The surface this nanobody covers is a patch of β-strands and flanking loops on a winged helix-turn-helix domain-containing protein from Aeromonas.

Target sequence: MDPDHAPHLHAFGRFVLDSKQLTLTRSQDGNPTSVRVSAAEARLLHFFLTHAGCLHSKETLLAIGWDGRPVSASSLPVAIANLRRYLDTPEQEAVIRTLPRQGYLLMLSPAAMQAIPTTSPPP

Starting nanobody: QVQLVESGGGLVQAGGSLRLSCAASRSTSRIWIMGWYRQAPGKQRELVADINIDGDAKYADSVKGRFTIARDNAKNTAYLQMNSLKPEDTAVYYCNAIILGRGLEELWGQGTQVTVSS

The predicted pose of the binder on its target:
Amino acid sequence: MDPDHAPHLHAFGRFVLDSKQLTLTRSQDGNPTSVRVSAAEARLLHFFLTHAGCLHSKETLLAIGWDGRPVSASSLPVAIANLRRYLDTPEQEAVIRTLPRQGYLLMLSPAAMQAIPTTSPPP
Amino acid sequence: QVQLVESGGGLVQAGGSLRLSCAASRSTSRIWIMGWYRQAPGKQRELVADINIDGDAKYADSVKGRFTIARDNAKNTAYLQMNSLKPEDTAVYYCNAIILGRGLEELWGQGTQVTVSS
């Protein structure tokens, strides 16, 4: 018996990435809706999900998304912008952050996206 | 074929409590989201509460603070604790689940009547 019988379905919060059918499904108020994603977008999102919280260079993400094929300079920024649009929900369950000059990372928890702890007490 | 088995409905006085349960009829792939919808006569079906695979729950505004949803992933079962019931809560309550099989598969229970008398 194969214990991992749905390896192409990647659930996180109220999203499911289907890396075989190239869809991202989101459930909002109990009503699932799907968008089609590109192969590059699916590969990038899957890579982010399996390495959540880790910083990834632009070079790494280019290699993951396009299988090492040469692509235009705008390919990665466009893919990231699309992924951000698909993931944009009030719950902020999944947020792709840019670290200028360093790359991108995915945060999967709203609490993990909060600001650095402060020692300044309120008045 | 997987089916959802619902229980726990009935007649209760206003201010009372009921607990609904919903179980998958056999072990299946992971259940992504489980929850309840309700439909009163002459009204459209509305989401009451659901709970995702990570245990994060959402509620309709009309039930917040009175209803609590929980899930037991080992038993593929969800529970809806309904407290401080009002006549406006009278409806048929339908369990819903979306499972991760070969694709996303949506399942509906047959419905259970909840009647809250004034």
């Amino acid at each position: 018996m194969d214990p991992d019988h749905a390896p192409h379905l990647h659930a996180f919060g109220r999203f499911v990435l289907d890396s075989k059918q190239l869809t991202l499904t989101r459930s909002q108020d109990g009503n699932p809706t799907s968008v089609r994603v590109s192969a590059a977008e699916a590969r990038l999102l899957h890579f982010f999900l399996t390495h959540a919280g880790c910083l990834h260079s632009k070079e790494t993400l280019l290699a993951i998304g396009w299988d090492g094929r040469p692509v235009s300079a705008s390919s990665l920024p466009v893919a990231i912008a699309n992924l951000r649009r698909y993931l944009d929900t009030p719950e902020q369950e999944a947020v792709i952050r840019t670290l200028p000059r360093q790359g991108y990372l995915l945060m999967l928890s709203p609490a993990a996206m909060q600001a650095i702890p402060t020692t300044s007490p309120p008045p | 074929q997987v089916q959802l088995v619902e229980s726990g409905g009935g007649l209760v006085q206003a201010g009372g409590s009921l607990r609904l349960s919903c179980a998958a009829s056999r072990s299946t792939s992971r259940i992504w989201i489980m929850g309840w919808y309700r439909q009163a006569p002459g009204k459209q079906r509305e989401l009451v509460a659901d709970i995702n695979i990570d245990g994060d729950a959402k509620y309709a505004d009309s039930v917040k603070g009175r209803f609590t949803i929980a899930r037991d992933n080992a038993k593929n079962t969800a529970y809806l604790q309904m407290n401080s019931l009002k006549p406006e809560d009278t409806a048929v309550y339908y369990c819903n689940a979306i499972i991760l099989g070969r694709g996303l598969e949506e399942l509906w229970g047959q419905g259970t009547q909840v009647t809250v008398s004034s």

All structures here are computed, and each outcome is a calculated assessment of the interface, not a measurement. Residues are numbered sequentially along each chain, without an antibody scheme, and belong to the nanobody unless marked as the target's. Each design mutates the working design, the best one so far.

## Design 1

What follows from changing lysine 58 to glutamate and glutamate 106 to arginine?

A large predicted gain, and both mutations are kept. In CDR2, Lys58 paired with target Glu91 but sat beside the positive target Arg14. Glu58 forms a salt bridge with that arginine and hydrogen-bonds to the target's Asp29 backbone, despite nearby acids. In CDR3, Arg106 reaches target Gly30 and Pro32, where glutamate made no lasting contact. Either charge reversal could be responsible.

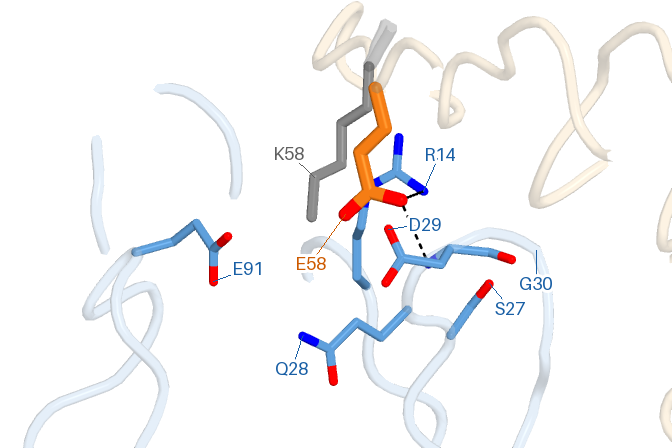
Lysine 58 (gray) to glutamate (orange), with target Arg14, Asp29 and Glu91 in blue. Here and below, any dashes link polar atoms that lie close in one sampled model; the description keeps to bonds found in a majority of the models.

## Design 2

How does serine 29 to arginine fare alongside leucine 100 to asparagine?

The pair is predicted to bind far worse and is dropped. Ser29 in CDR1 bonded to the target's Asp4 backbone, while Leu100 in CDR3 lay against target Leu9 and Val16. A polar amide may suit that greasy patch poorly, but the model cannot place this variant reliably, so its contacts are unknown.

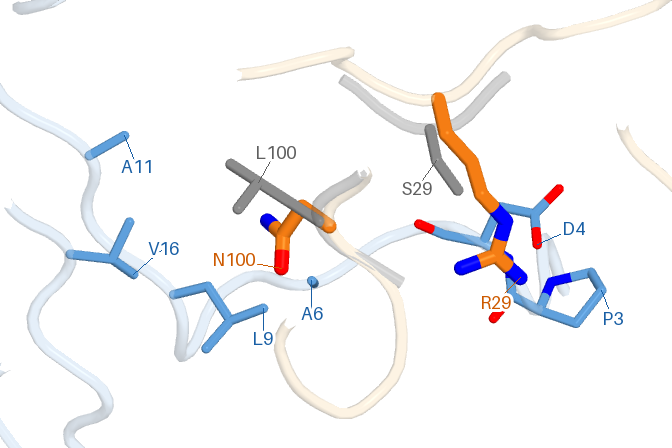
Leucine 100 to asparagine and serine 29 to arginine, overlaid on the earlier pose, with target Asp4, Leu9 and Val16.

## Design 3

What about leucine 100 to threonine with arginine 106 to lysine?

This design underperforms badly in silico and is discarded. The shorter Thr100 still meets target Leu9 but loses target Val16. Lys106 only grazes target Gly30 and Pro32, giving up arginine's backbone hydrogen bond. Both losses may matter.

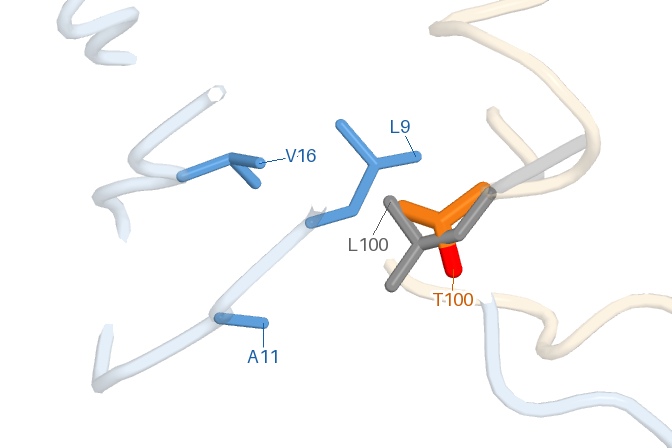
Leucine 100 to threonine, with target Leu9, Ala11 and Val16.

## Design 4

What happens on changing asparagine 52 to leucine and aspartate 54 to threonine?

Binding is predicted to improve, and both CDR2 mutations stay. Leu52 trades a hydrogen bond to target Gly13 for packing against that residue and target Arg14. Thr54 shifts a backbone hydrogen bond from target Ala115 to target Ala111. Less polar side chains may suit these spots, though neither mutation is tested alone.

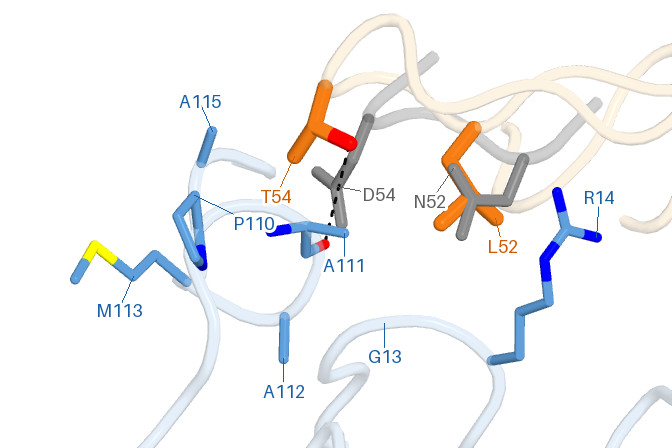
Aspartate 54 to threonine and asparagine 52 to leucine, with target Gly13, Arg14 and Ala111.

## Design 5

Where do serine 29 to asparagine and glutamate 58 to aspartate lead?

They are predicted to be harmless but no improvement, so neither is kept. Asn29 comes to rest against target Asp4. The shorter Asp58 loses the salt bridge to target Arg14 and the bond to target Asp29, suggesting that these are dispensable or that the new contact compensates.

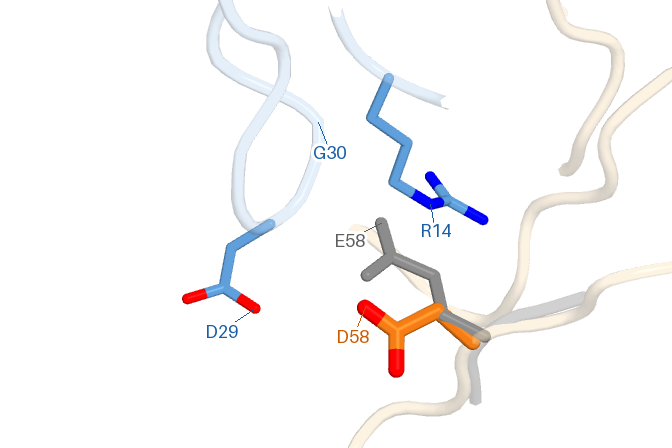
Glutamate 58 to aspartate, with target Arg14, Asp29 and Gly30.

## Design 6

What is the effect of arginine 30 to tryptophan plus arginine 102 to asparagine?

The nanobody is less likely to bind, by the model, so both arginines remain. Arg30 in CDR1 hydrogen-bonded to the backbone of target Ala6 and Leu9. Tryptophan instead bonds to target Asp2 and leans on target His5, Ile116 and Pro117. In CDR3, Asn102 loses a backbone bond to target His8. The new contacts apparently cannot replace the old.

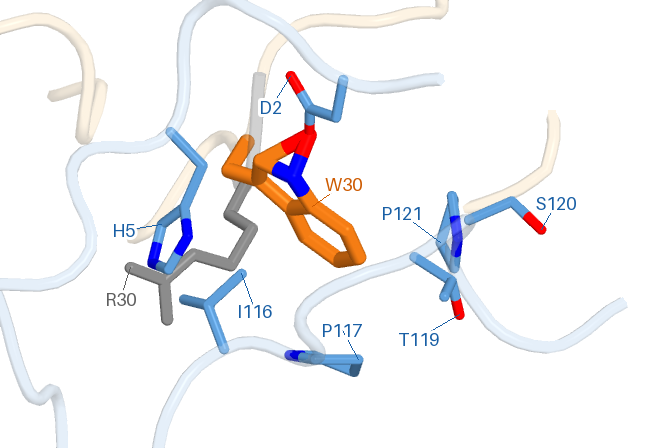
Arginine 30 to tryptophan, with target Asp2, His5, Ile116 and Pro117.

## Design 7

And if arginine 30 to tryptophan comes with leucine 52 to asparagine?

The result is a predicted loss, and the working design stands. Trp30 again lacks arginine's backbone bonds, while Asn52 scarcely reaches target Gly13 and Arg14. Two losses sharing tryptophan cast suspicion on it, without isolating it.

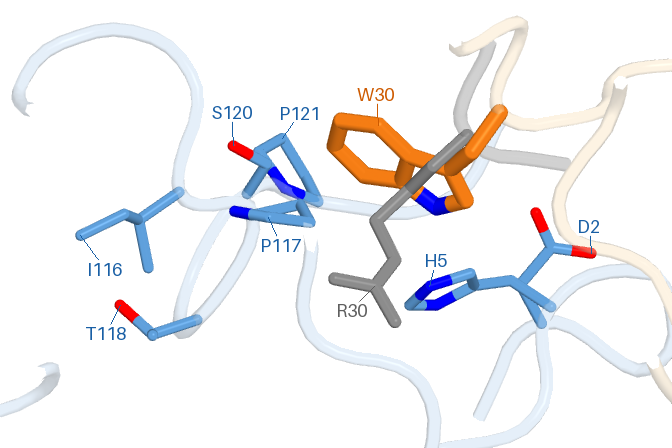
Arginine 30 to tryptophan, with target His5 and Pro117.

## Design 8

How do isoleucine 53 to tyrosine and glycine 103 to asparagine compare with the working design?

They outperform it in silico and are carried forward. Ile53 in CDR2 had no stable partner. Tyrosine lies along target Gly13 and the target's Gln114 to Pro117 stretch, hydrogen-bonding to the glycine and glutamine backbones. Asn103 in CDR3 only brushes the target, so the ring, which offers both a broad face and a hydroxyl, is the likelier cause.

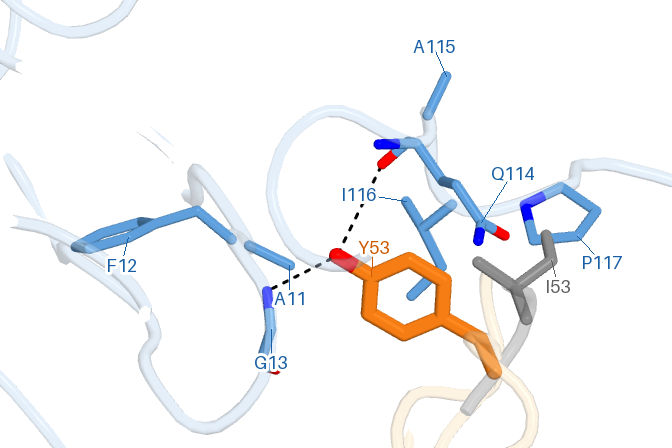
Isoleucine 53 to tyrosine, with target Gly13 and Gln114 through Pro117.

## Design 9

What comes of aspartate 50 to isoleucine with tyrosine 53 to leucine?

A large predicted loss rules out this CDR2 pair. Ile50 touches target Gly30 but cannot keep aspartate's hydrogen bond to it. Leu53 surrenders tyrosine's bonds and nearly all its packing, and framework Asn73 parts from target Pro117. Hydrophobicity alone seems insufficient here.

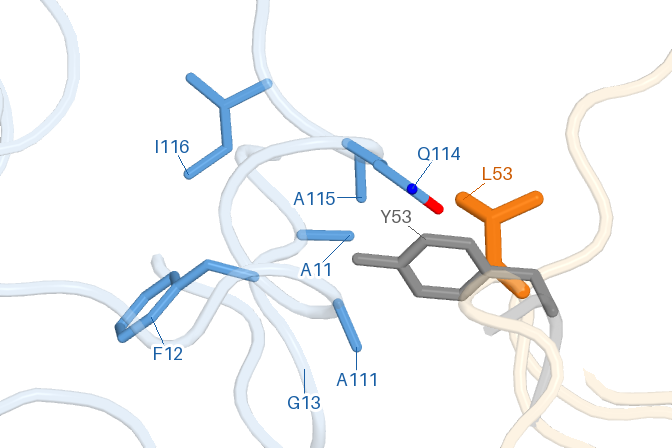
Tyrosine 53 to leucine, with target Gly13, Gln114 and Ala115.

## Design 10

What do serine 27 to aspartate and threonine 54 to serine do?

Predicted binding is about the same, and neither is adopted. Position 27 in CDR1 skims the target's tail either way. Ser54 preserves the contact with target Ala111, so threonine's methyl group appears unnecessary.

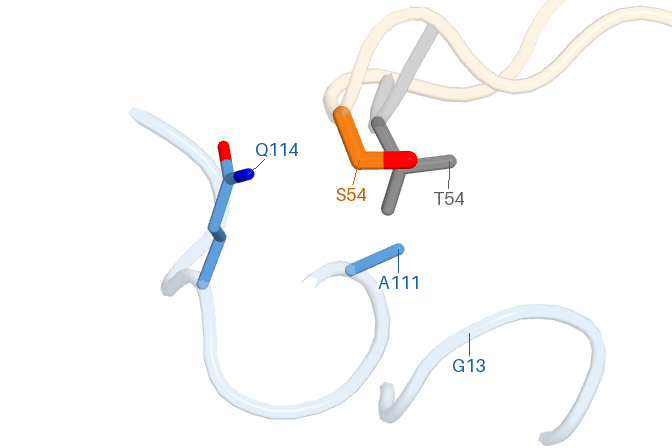
Threonine 54 to serine, with target Gly13, Ala111 and Gln114.

## Design 11

How about threonine 54 to tyrosine with alanine 57 to threonine?

The pair is predicted to be harmful and is set aside. Tyr54 leaves target Ala111 for target Gln114 and Ala115, while Thr57 in CDR2 hardly meets the target. Trp32 in CDR1 loses target Thr25 and Pro32, but it did so harmlessly in Design 10. Bulk at 54 may be unwelcome, though the contacts give no clear explanation.

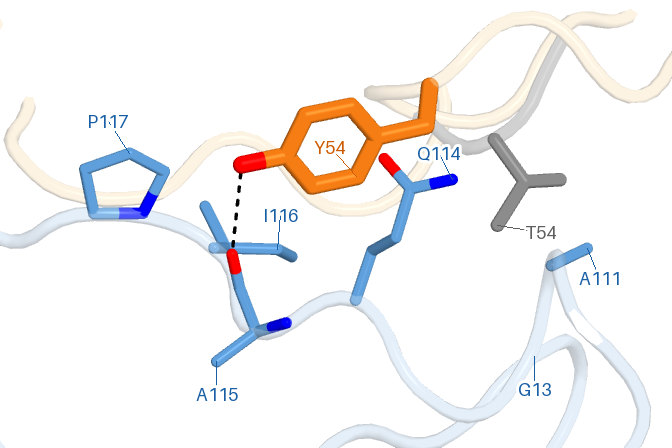
Threonine 54 to tyrosine, with target Ala111, Gln114 and Ala115.

## Design 12

What results from arginine 26 to histidine and serine 29 to arginine?

By the model, binding is about as likely as before, so the working design is unchanged. Position 26 in CDR1 holds no contact either way. Arg29 gains a salt bridge with target Asp4, to no evident benefit. Its tolerance here points to Asn100 as the problem in Design 2.

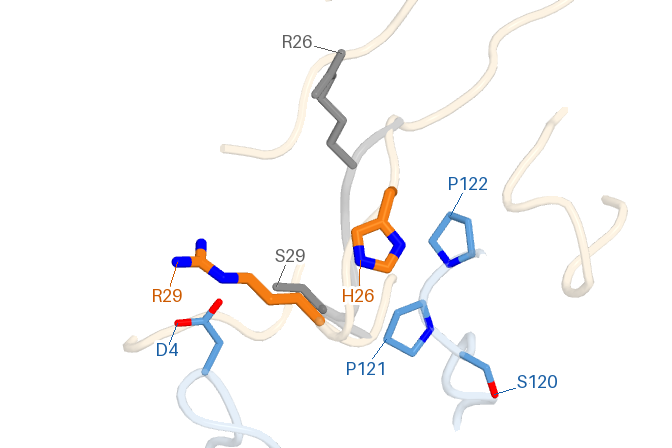
Serine 29 to arginine and arginine 26 to histidine, with target Asp4 and Pro121.

## Design 13

How does CDR3 respond to asparagine 103 to arginine and leucine 104 to methionine?

The pair is neutral in silico and is not retained. Position 103 stays marginal, and Met104 covers target Val16 and Thr25 as leucine did, plausibly because the two are similarly sized and nonpolar.

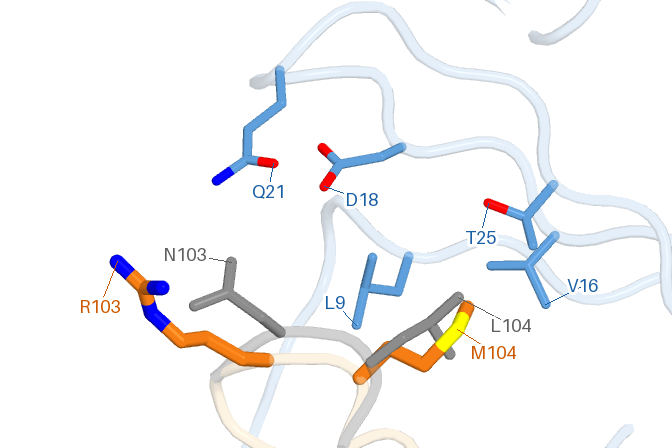
Leucine 104 to methionine and asparagine 103 to arginine, with target Leu9, Val16 and Thr25.

## Design 14

What happens with serine 29 to phenylalanine and glutamate 58 to glutamine?

This design is predicted to bind worse and is dropped. Phe29, like serine, only grazes target Asp4. Gln58 touches target Arg14 without a salt bridge, although Asp50 regains one, and Arg30 loses its bond to target Leu9. Since aspartate was tolerated at 58, negative charge may matter more than the bridge itself, though phenylalanine could share the blame.

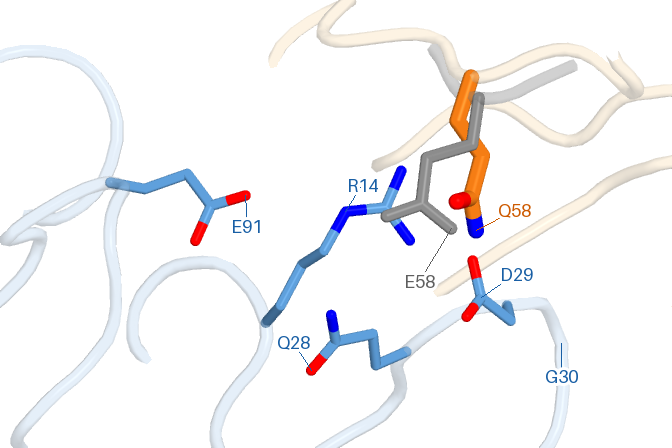
Glutamate 58 to glutamine, with target Arg14, Asp29 and Glu91.

## Design 15

What do threonine 28 to tyrosine and alanine 57 to glutamate bring?

Essentially no predicted change, and neither is kept. Tyr28 in CDR1 retains target Pro121 and adds contacts with target Asp2 and Thr119, while Glu57 hardly reaches target Arg14. Extra contacts near the target's chain ends may count for little.

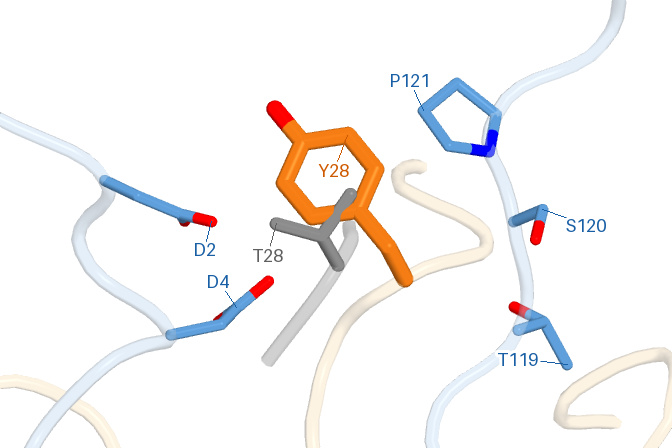
Threonine 28 to tyrosine, with target Asp2, Thr119 and Pro121.

## What the target wants

The best overall is Design 8, predicted to bind far better than the start. It carries Leu52, Tyr53, Thr54, Glu58, Asn103 and Arg106.

Final sequence: QVQLVESGGGLVQAGGSLRLSCAASRSTSRIWIMGWYRQAPGKQRELVADILYTGDAEYADSVKGRFTIARDNAKNTAYLQMNSLKPEDTAVYYCNAIILGRNLERLWGQGTQVTVSS

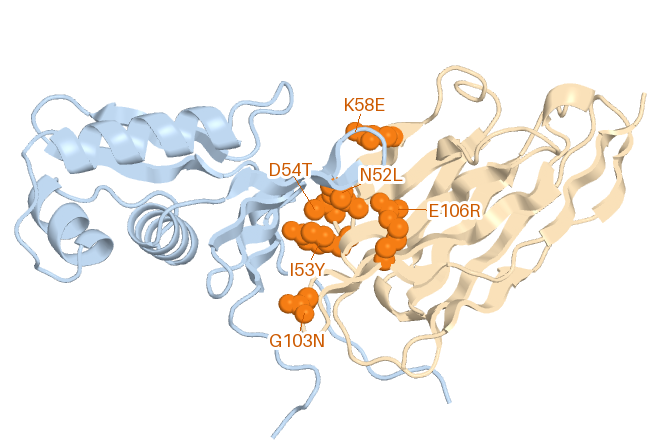
The final complex, with the target pale blue, the nanobody pale orange and mutated side chains as orange spheres.

The predictions favor nonpolar side chains over the target's strands: leucine at 100 against target Leu9 and Val16, and leucine or methionine at 104. Trp32 also packs broadly there, though it is never varied. Around this core they favor side chains that hydrogen-bond to the target's loop backbone, namely Arg30, Tyr53, Arg106 and perhaps Asp50. Near target Arg14 they prefer leucine at 52 and an acid at 58, and beside target Ala111, a small threonine or serine at 54.

They disfavor polar residues at 100, tryptophan at 30, aliphatic residues at 53, tyrosine at 54, and neutral or positive residues at 58. Positions 26 to 29 show little to gain. Because mutations come in pairs, each of these single-position preferences remains an inference.